The target is Protein costars from Dictyostelium discoideum.

Target sequence: MDVDHEVKELVKFIKKLGTKGADGKYSVKYGVLFNDDDVANFFEALVGTLKAAKKRGIITFQGEILLQRVHDNVDVILLKDE

Starting antibody Fv, numbered sequentially along each chain: VH: QVQLVQSGAEVKKPGASVKVSCKASGYTTTEYLLNWVRQAPGQGLEWMGWILPAEGRTDYAQKVQGRVTMTADTSTSTAYMDLRSLRSDDTAVYYCARTSFEGNTEKIDVWGQGTTVTVSS VL: DIVMTQTPLSLSVTPGQPASISCKSSQSLVDGRGKILLYWYLQKPGQPPQLLIYELSNRYSGVPDRFSGSGSGTDFTLKISRVEAEDVGIYYCMQNPNLPPTFGQGTKVEIK

In silico complex, binder last:
């Protein structure tokens, strides 16, 4: 799958499922992303897409990797809307 | 070829400590959990805990909490399980086993060969 | 802790005949995505456990299709359609959605 396309869709999902904080940035718990049916159907390897988006400065999250159950409560924060 | 290779058998006296190593090859260790599971002679399997090598984060079974320390050295792809204040009922084969999250699944899929630890007076 | 109860504890099977192993959990194994986090392992004599079935019914890579997992609620079954000599060992069910992961007591399968 095209990584550029996946990252653009990830941004849409974070805005859909997350909340906009006082700092103006969307944030969503990893567990909320992972357990969403539409996210599960779209991404074959959600963690890989998240790592790519972080490397590009589009999102941030604490740590190097997000593992289901282990990191369900880690915030995924949108840094760039485009 | 994903592989976990453990250190050799140990014989210890009650009150001593043992440190078992588990060297990984064929995969990127920072993307997986590493579990420790033990099996007393003639008994079933008992989970002891896991470590996330990427963070050094651990979670220990209640039964061994306070006596166990799990560590990982990502530069050598080697994890360690240190069990202290040994008792005769710690006699078991100790396994390391990785948890894979590939394809949005969760499964303990690859096991080391096991390390026999015998605690006897 | 979730208790996993296996029956029978021992099975003696004529080669080529089917075998069936039951596993019951003390509570639901459904995760937040609706997946049933039930696993089956085989421990052959002198070897570590090896994964057979993950997440209720999925065969792990390299596992022959004579192995199948099924179940609903808290009742789960591993079936071997035709037992072969290489299938000898102790079979364990395991649950993983709740810490700690817990195993059944094991079912020893022997060739008669």
């Amino acid at each position: 799958m095209d990584v550029d396309h996946e990252v653009k869709e990830l941004v849409k999902f974070i805005k859909k499922l997350g909340t906009k904080g006082a700092d103006g940035k969307y944030s969503v718990k990893y567990g909320v992303l992972f357990n969403d049916d539409d996210v599960a159907n779209f991404f074959e390897a959600l963690v890989g897409t998240l790592k790519a988006a972080k490397k590009r400065g589009i999102i941030t999250f604490q740590g190097e990797i997000l593992l289901q159950r282990v990191h369900d409560n880690v915030d995924v924060i949108l840094l760039k809307d485009e | 070829q994903v592989q976990l290779v453990q250190s050799g058998a140990e014989v210890k006296k009650p009150g001593a400590s043992v440190k078992v190593s588990c060297k990984a090859s064929g995969y990127t260790t920072t993307e997986y959990l590493l579990n420790w599971v033990r099996q007393a002679p003639g008994q079933g399997l008992e989970w002891m805990g896991w470590i996330l090598p990427a963070e050094g984060r651990t979670d220990y079974a209640q039964k061994v909490q306070g006596r166990v320390t799990m560590t990982a050295d990502t530069s050598t792809s080697t994890a360690y399980m240190d069990l202290r204040s040994l008792r005769s009922d710690d006699t078991a084969v100790y396994y390391c086993a990785r948890t894979s999250f590939e394809g949005n699944t969760e499964k303990i899929d690859v096991w080391g060969q096991g390390t026999t630890v015998t605690v006897s007076s | 802790d979730i208790v996993m109860t296996q029956t029978p504890l021992s099975l003696s099977v004529t080669p080529g005949q089917p075998a069936s192993i039951s596993c019951k959990s003390s509570q639901s194994l459904v995760d937040g995505r609706g997946k049933i986090l039930l696993y089956w392992y085989l421990q052959k004599p002198g070897q570590p456990p090896q994964l057979l079935i993950y997440e209720l019914s999925n065969r792990y890579s390299g596992v022959p299709d004579r192995f199948s997992g099924s179940g609903s609620g808290t009742d789960f079954t591993l079936k071997i359609s035709r037992v072969e000599a290489e299938d000898v060992g102790i079979y364990y069910c395991m649950q993983n959605p709740n810490l700690p992961p817990t195993f059944g007591q094991g079912t020893k399968v022997e060739i008669k």

Every structure and binding outcome here comes from computation, not experiment.

## Variant 1

Introduce E to W at heavy position 31, L to V at heavy 52, E to N at heavy 55 and R to V at light 33, and predicted binding falls sharply. The original residues reach target K51, L67, H71 and F34, respectively. No reliable pose emerges, and no single mutation can be blamed.

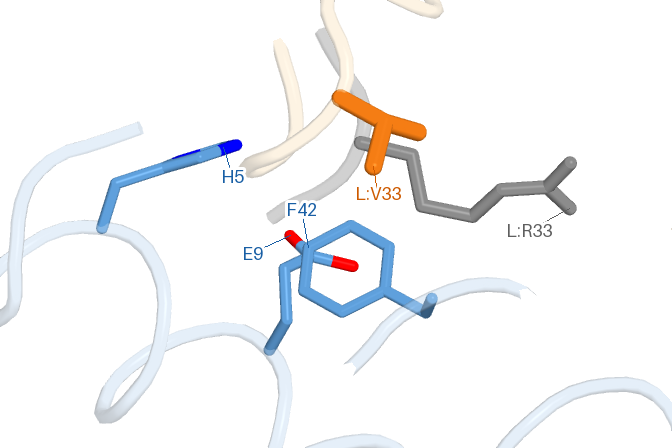
R to V at light 33 (old side chain gray, new orange) near target H5, E9 and F42 (blue), with the old binder overlaid on the new pose. Here and below, any dashes link polar atoms that lie close in one sampled model; the description keeps to bonds found in a majority of the models.

## Variant 2

Given F to Y at heavy position 101, the model expects improved binding, making this the incumbent. Both rings lie against target L67 and Q68. The hydroxyl finds no evident partner and some contacts elsewhere lapse, so the gain is unexplained.

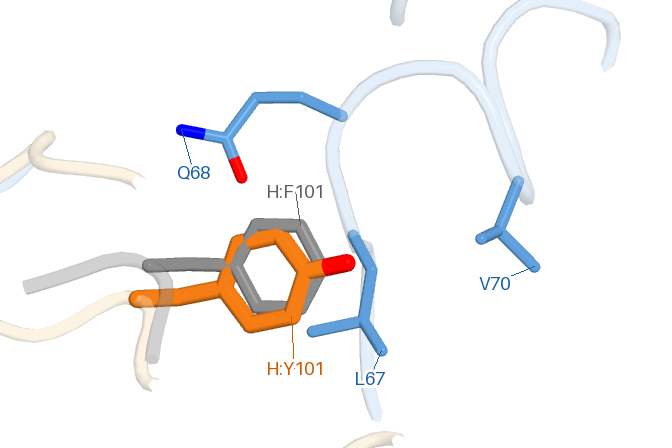
F to Y at heavy 101, beside target L67, Q68 and V70.

## Variant 3

The binder with N to D at light position 96 and P to M at light 97 is predicted to underperform the incumbent. The aspartate gains a salt bridge and a backbone hydrogen bond to target R69. However, methionine gives up most of proline's packing there, and heavy L33 leaves target V70, perhaps outweighing the new bonds.

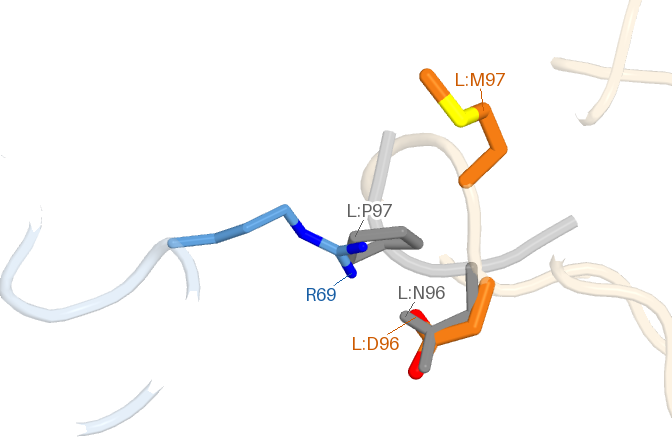
N to D at light 96 and P to M at light 97, with target R69.

## Variant 4

Combine Y to F at heavy position 101, E to A at heavy 106, N to D at light 96 and P to M at light 97, and predicted binding improves slightly. All four carry forward. The salt bridge to target R69 passes from heavy E106 to light D96, while heavy A106 settles against target Q68. The contrast with variant 3 suggests that one acid suits this arginine better than two, though the restored phenylalanine may also contribute.

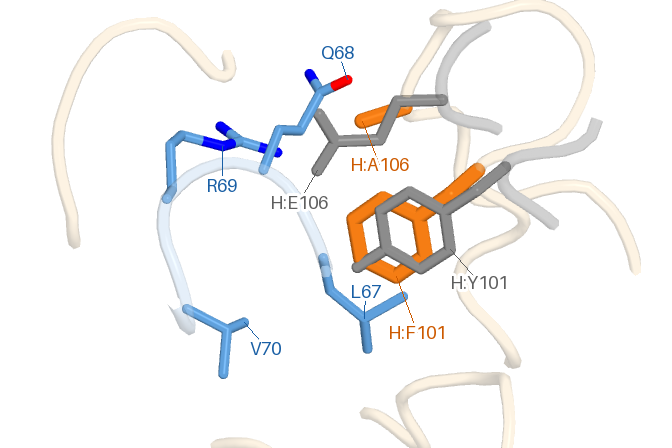
Y to F at heavy 101 and E to A at heavy 106, along target L67 through V70.

## Variant 5

Given A to L at heavy position 54 and S to L at heavy 100, expected binding is slightly better, and this becomes the incumbent. Heavy L54 packs against target I65, which alanine only grazed, while heavy 100 has no lasting target contact either way. Added hydrophobic contact is a plausible cause, but neither mutation is tested alone.

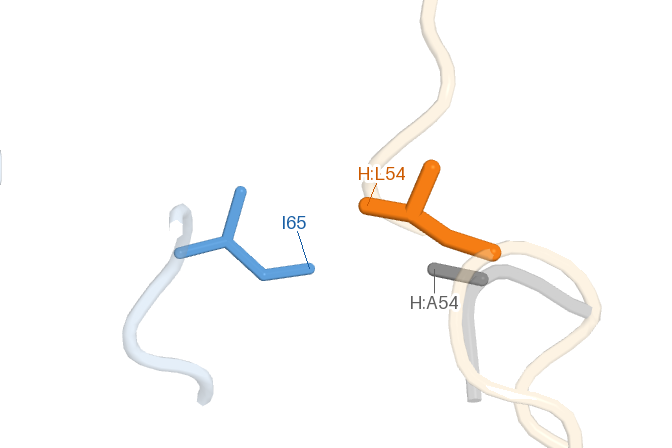
A to L at heavy 54, beside target I65.

## Variant 6

The binder with L to I at heavy position 33 and D to Q at light 96 is predicted to trail the incumbent badly, with no dependable pose. Neutral glutamine cannot keep the salt bridge to target R69, and isoleucine's branching may fit target V70 less well than leucine's.

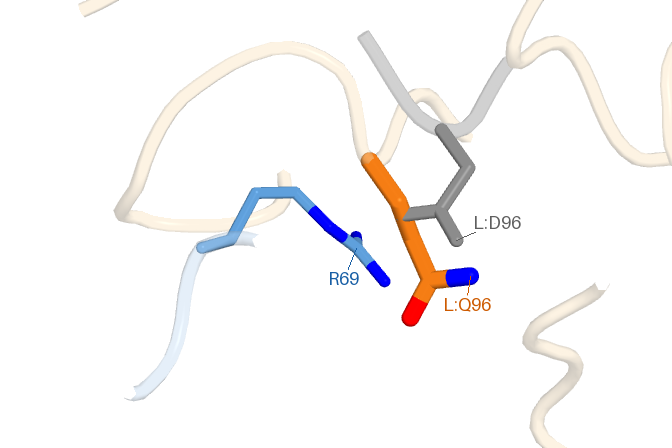
D to Q at light 96, with target R69.

## Variant 7

Introduce F to Y at heavy position 101 with K to R at light 35, D to N at light 96 and M to L at light 97, and modelled binding declines. Light R35 newly reaches target F34 and Q68, and light N96 and L97 make backbone hydrogen bonds to target R69. These apparently fail to offset the lost salt bridge and heavy N104's lost contacts with target F34 and F43.

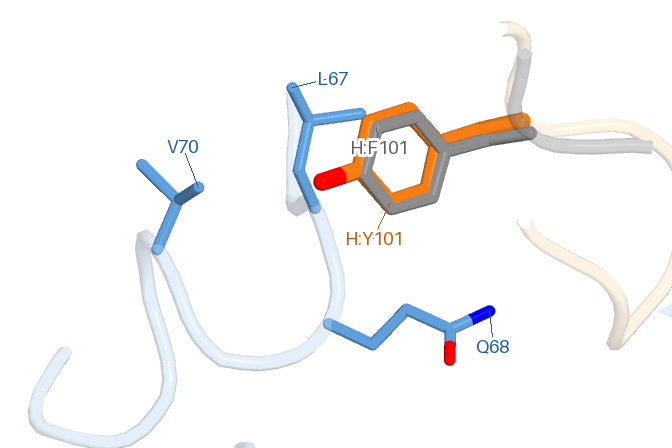
F to Y at heavy 101, near target L67, Q68 and V70.

## Variant 8

Given W to F at heavy position 50, the model expects greatly diminished binding. The smaller ring still meets target V70, but heavy E31, L52 and N104 lose contacts with target L67, I65 and F43, respectively. Tryptophan's bulk may seat the whole interface.

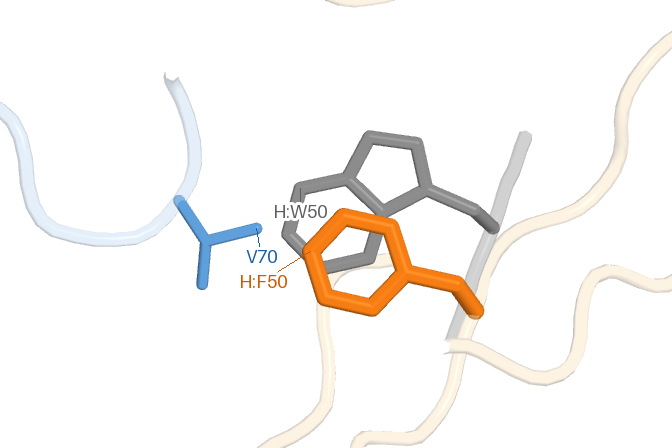
W to F at heavy 50, beside target V70.

## Variant 9

The binder with E to D at heavy position 31, R to L at heavy 57, K to R at light 35 and M to L at light 97 falls far below the incumbent in predicted binding. The shorter acid loses the salt bridge to target K51, and heavy L57 cannot replace arginine's hydrogen bond to the target V70 backbone. Light R35 also brings positive charge near target R69. Any of these could contribute.

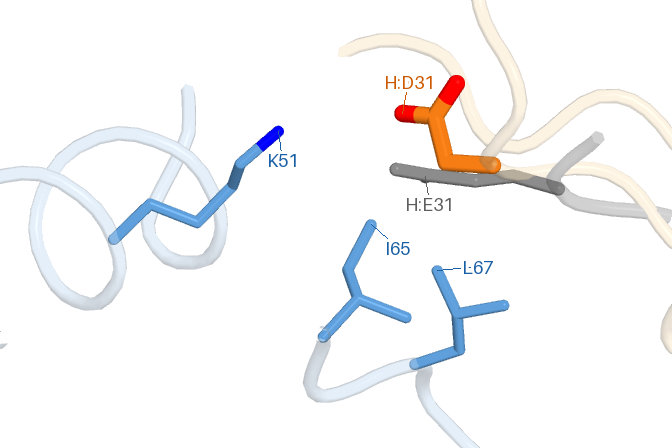
E to D at heavy 31, with target K51, I65 and L67.

## Variant 10

Introduce L to D at heavy position 52 and R to L at heavy 57, and computed binding drops steeply, leaving no trustworthy pose. A charge probably sits poorly where leucine covered hydrophobic target I65 and L67, and the arginine that bonded to target V70 is gone.

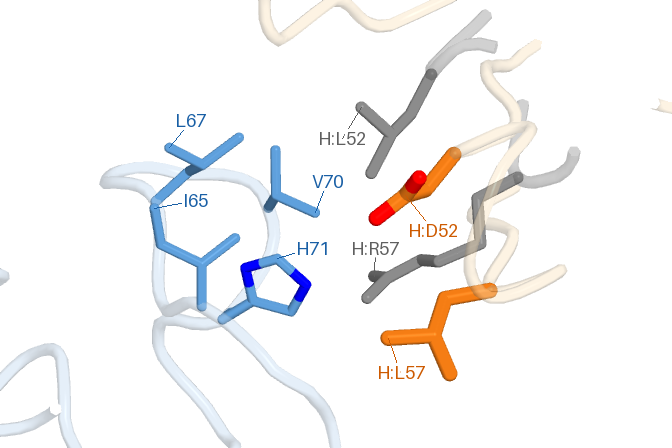
L to D at heavy 52 and R to L at heavy 57, near target I65, L67, V70 and H71.

## Variant 11

Given L to I at heavy position 34, expected binding is essentially unaltered, and the incumbent stays. Neither side chain steadily touches the target. Heavy R57 loses its hold on target V70 without evident cost, so that contact may be dispensable.

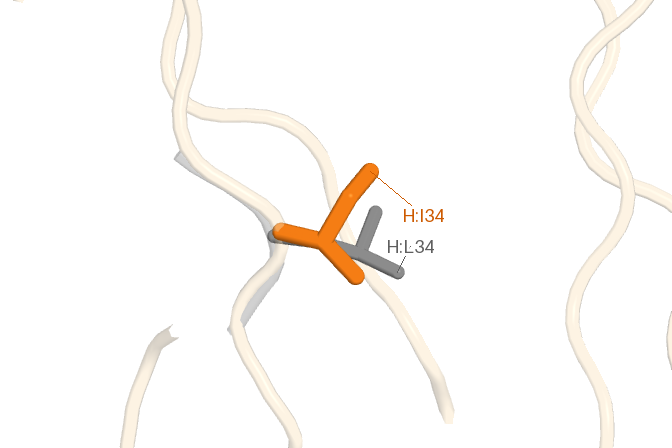
L to I at heavy 34, with no target residue close enough to draw.

## Variant 12

The binder with four heavy mutations, L to I at position 34, L to I at 54, R to L at 57 and E to D at 102, probably underperforms the incumbent in the model. Heavy I54 and L57 only brush target I65 and V70, where their predecessors packed. These seem the likelier causes, since heavy 34 and 102 make no stable target contact.

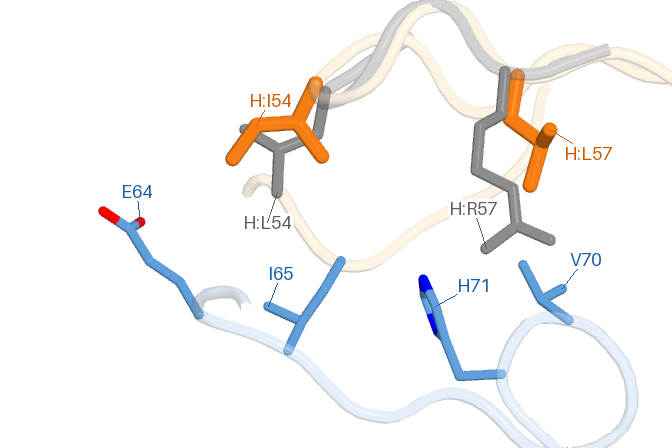
R to L at heavy 57 and L to I at heavy 54, near target E64, I65, V70 and H71.

## Variant 13

Introduce F to W at heavy position 101 and G to L at light 32, and predicted binding is far weaker, with the pose unresolved. Both add bulk: tryptophan may crowd target L67 and Q68, and leucine may not fit where glycine skimmed target N35 through D37.

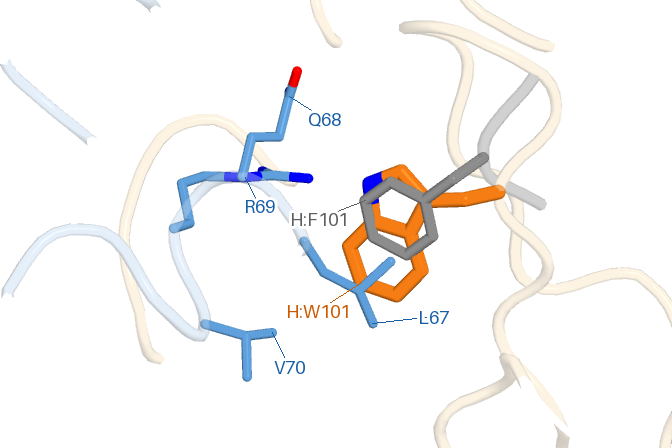
F to W at heavy 101, along target L67 through V70.

## Variant 14

Given R to I at heavy position 57 and R to M at light 33, the model expects much poorer binding and cannot place the binder reliably. Heavy R57 held target V70, while light R33 lay across target F34, N35 and A40. Losing their charge and hydrogen bond donors may matter.

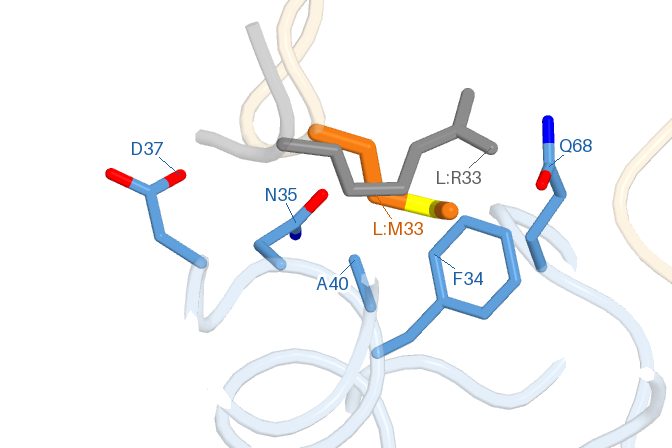
R to M at light 33, near target F34, N35, D37, A40 and Q68.

## Variant 15

The binder with E to D at heavy position 31 and T to S at heavy 105 is predicted to roughly match the incumbent, which stays. Heavy D31 keeps target I65 but loses target K51 and L67, suggesting that this salt bridge adds little. Serine, like threonine, only grazes target Q68.

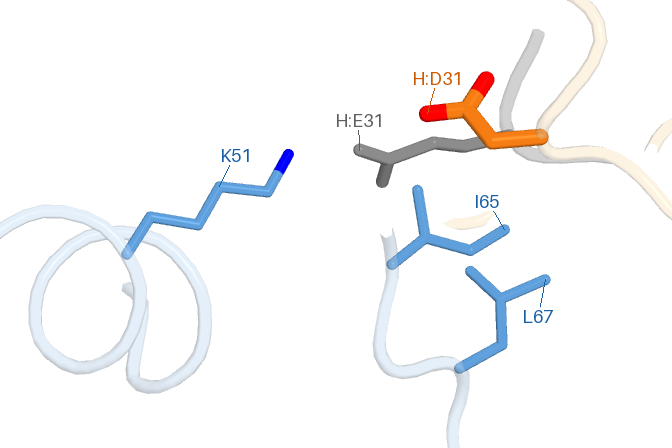
E to D at heavy 31, beside target K51, I65 and L67.

## Variant 16

Introduce R to I at light position 33 and you get a large decline in predicted binding. Isoleucine still covers target F34, N35 and A40, but heavy N104 loses its packing against target F34 and its hydrogen bonds to the target F43 and E44 backbone. The arginine may help keep that heavy loop in place.

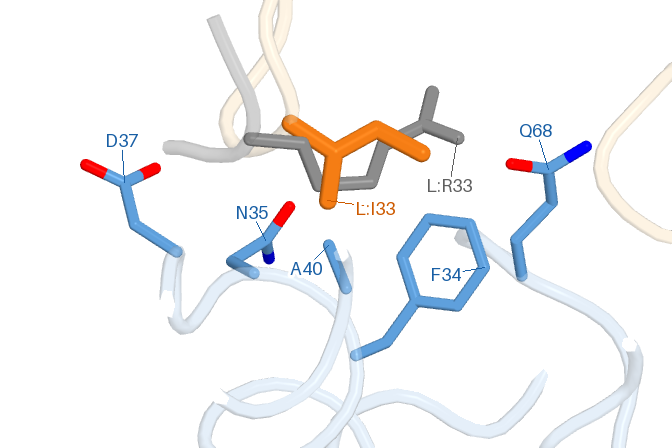
R to I at light 33, with target F34, N35, D37, A40 and Q68.

## Variant 17

Given W to V at heavy position 50 and F to R at heavy 101, expected binding is severely diminished, and no convincing pose forms. The rings that met target V70, L67 and Q68 are gone. Valine is probably too small, and arginine too polar beside target L67.

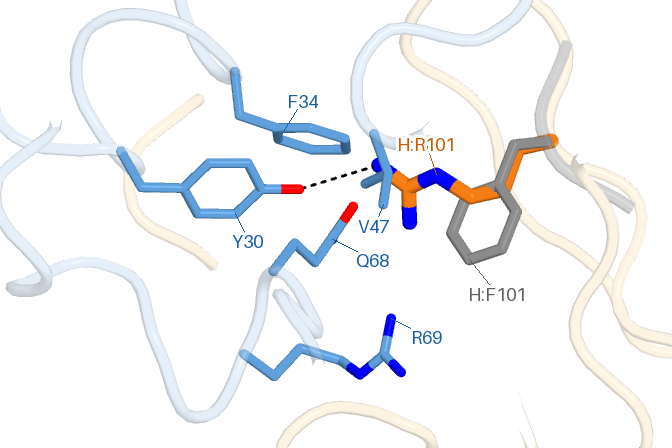
F to R at heavy 101 near target Y30, F34, V47, Q68 and R69, with the old binder overlaid on the new pose.

## Variant 18

The binder with E to Y at heavy position 31 is modelled as about level with the incumbent and is not kept. Tyrosine trades the salt bridge to target K51 for a hydrogen bond and still touches target I65, again suggesting that charge is optional here.

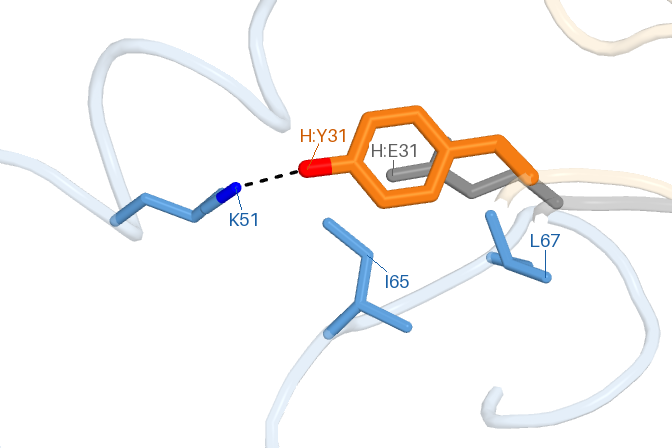
E to Y at heavy 31, near target K51, I65 and L67.

## The resulting design

Variant 5 is the best overall: VH: QVQLVQSGAEVKKPGASVKVSCKASGYTTTEYLLNWVRQAPGQGLEWMGWILPLEGRTDYAQKVQGRVTMTADTSTSTAYMDLRSLRSDDTAVYYCARTLFEGNTAKIDVWGQGTTVTVSS VL: DIVMTQTPLSLSVTPGQPASISCKSSQSLVDGRGKILLYWYLQKPGQPPQLLIYELSNRYSGVPDRFSGSGSGTDFTLKISRVEAEDVGIYYCMQDMNLPPTFGQGTKVEIK

It carries A to L at heavy 54, S to L at heavy 100, E to A at heavy 106, N to D at light 96 and P to M at light 97. Its predicted binding is far better than the starting design's, with moderate confidence in the interface.

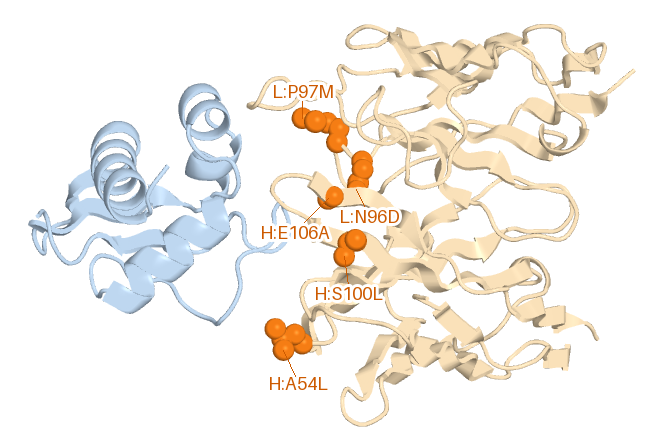
The final complex, with the target pale blue, the binder pale orange and side chains that differ from the start as orange spheres.

The predictions favor hydrophobic cover for target I65, L67 and V70: tryptophan at heavy 50, leucines at heavy 33, 52 and 54, and phenylalanine or tyrosine at heavy 101. For target R69 they favor one acid, light D96, alongside a small residue at heavy 106. Around target F34 they favor arginine at light 33, with heavy N104 bonding to the nearby target backbone. Heavy 31 tolerates glutamate, aspartate or tyrosine.

The clearest changes to avoid, each tested alone, are a smaller ring at heavy 50 and isoleucine at light 33. Combined mutations argue more tentatively against hydrophobic replacements for heavy R57, charge at heavy 52 or 101, neutralizing light D96, and much more bulk at heavy 101 or light 32.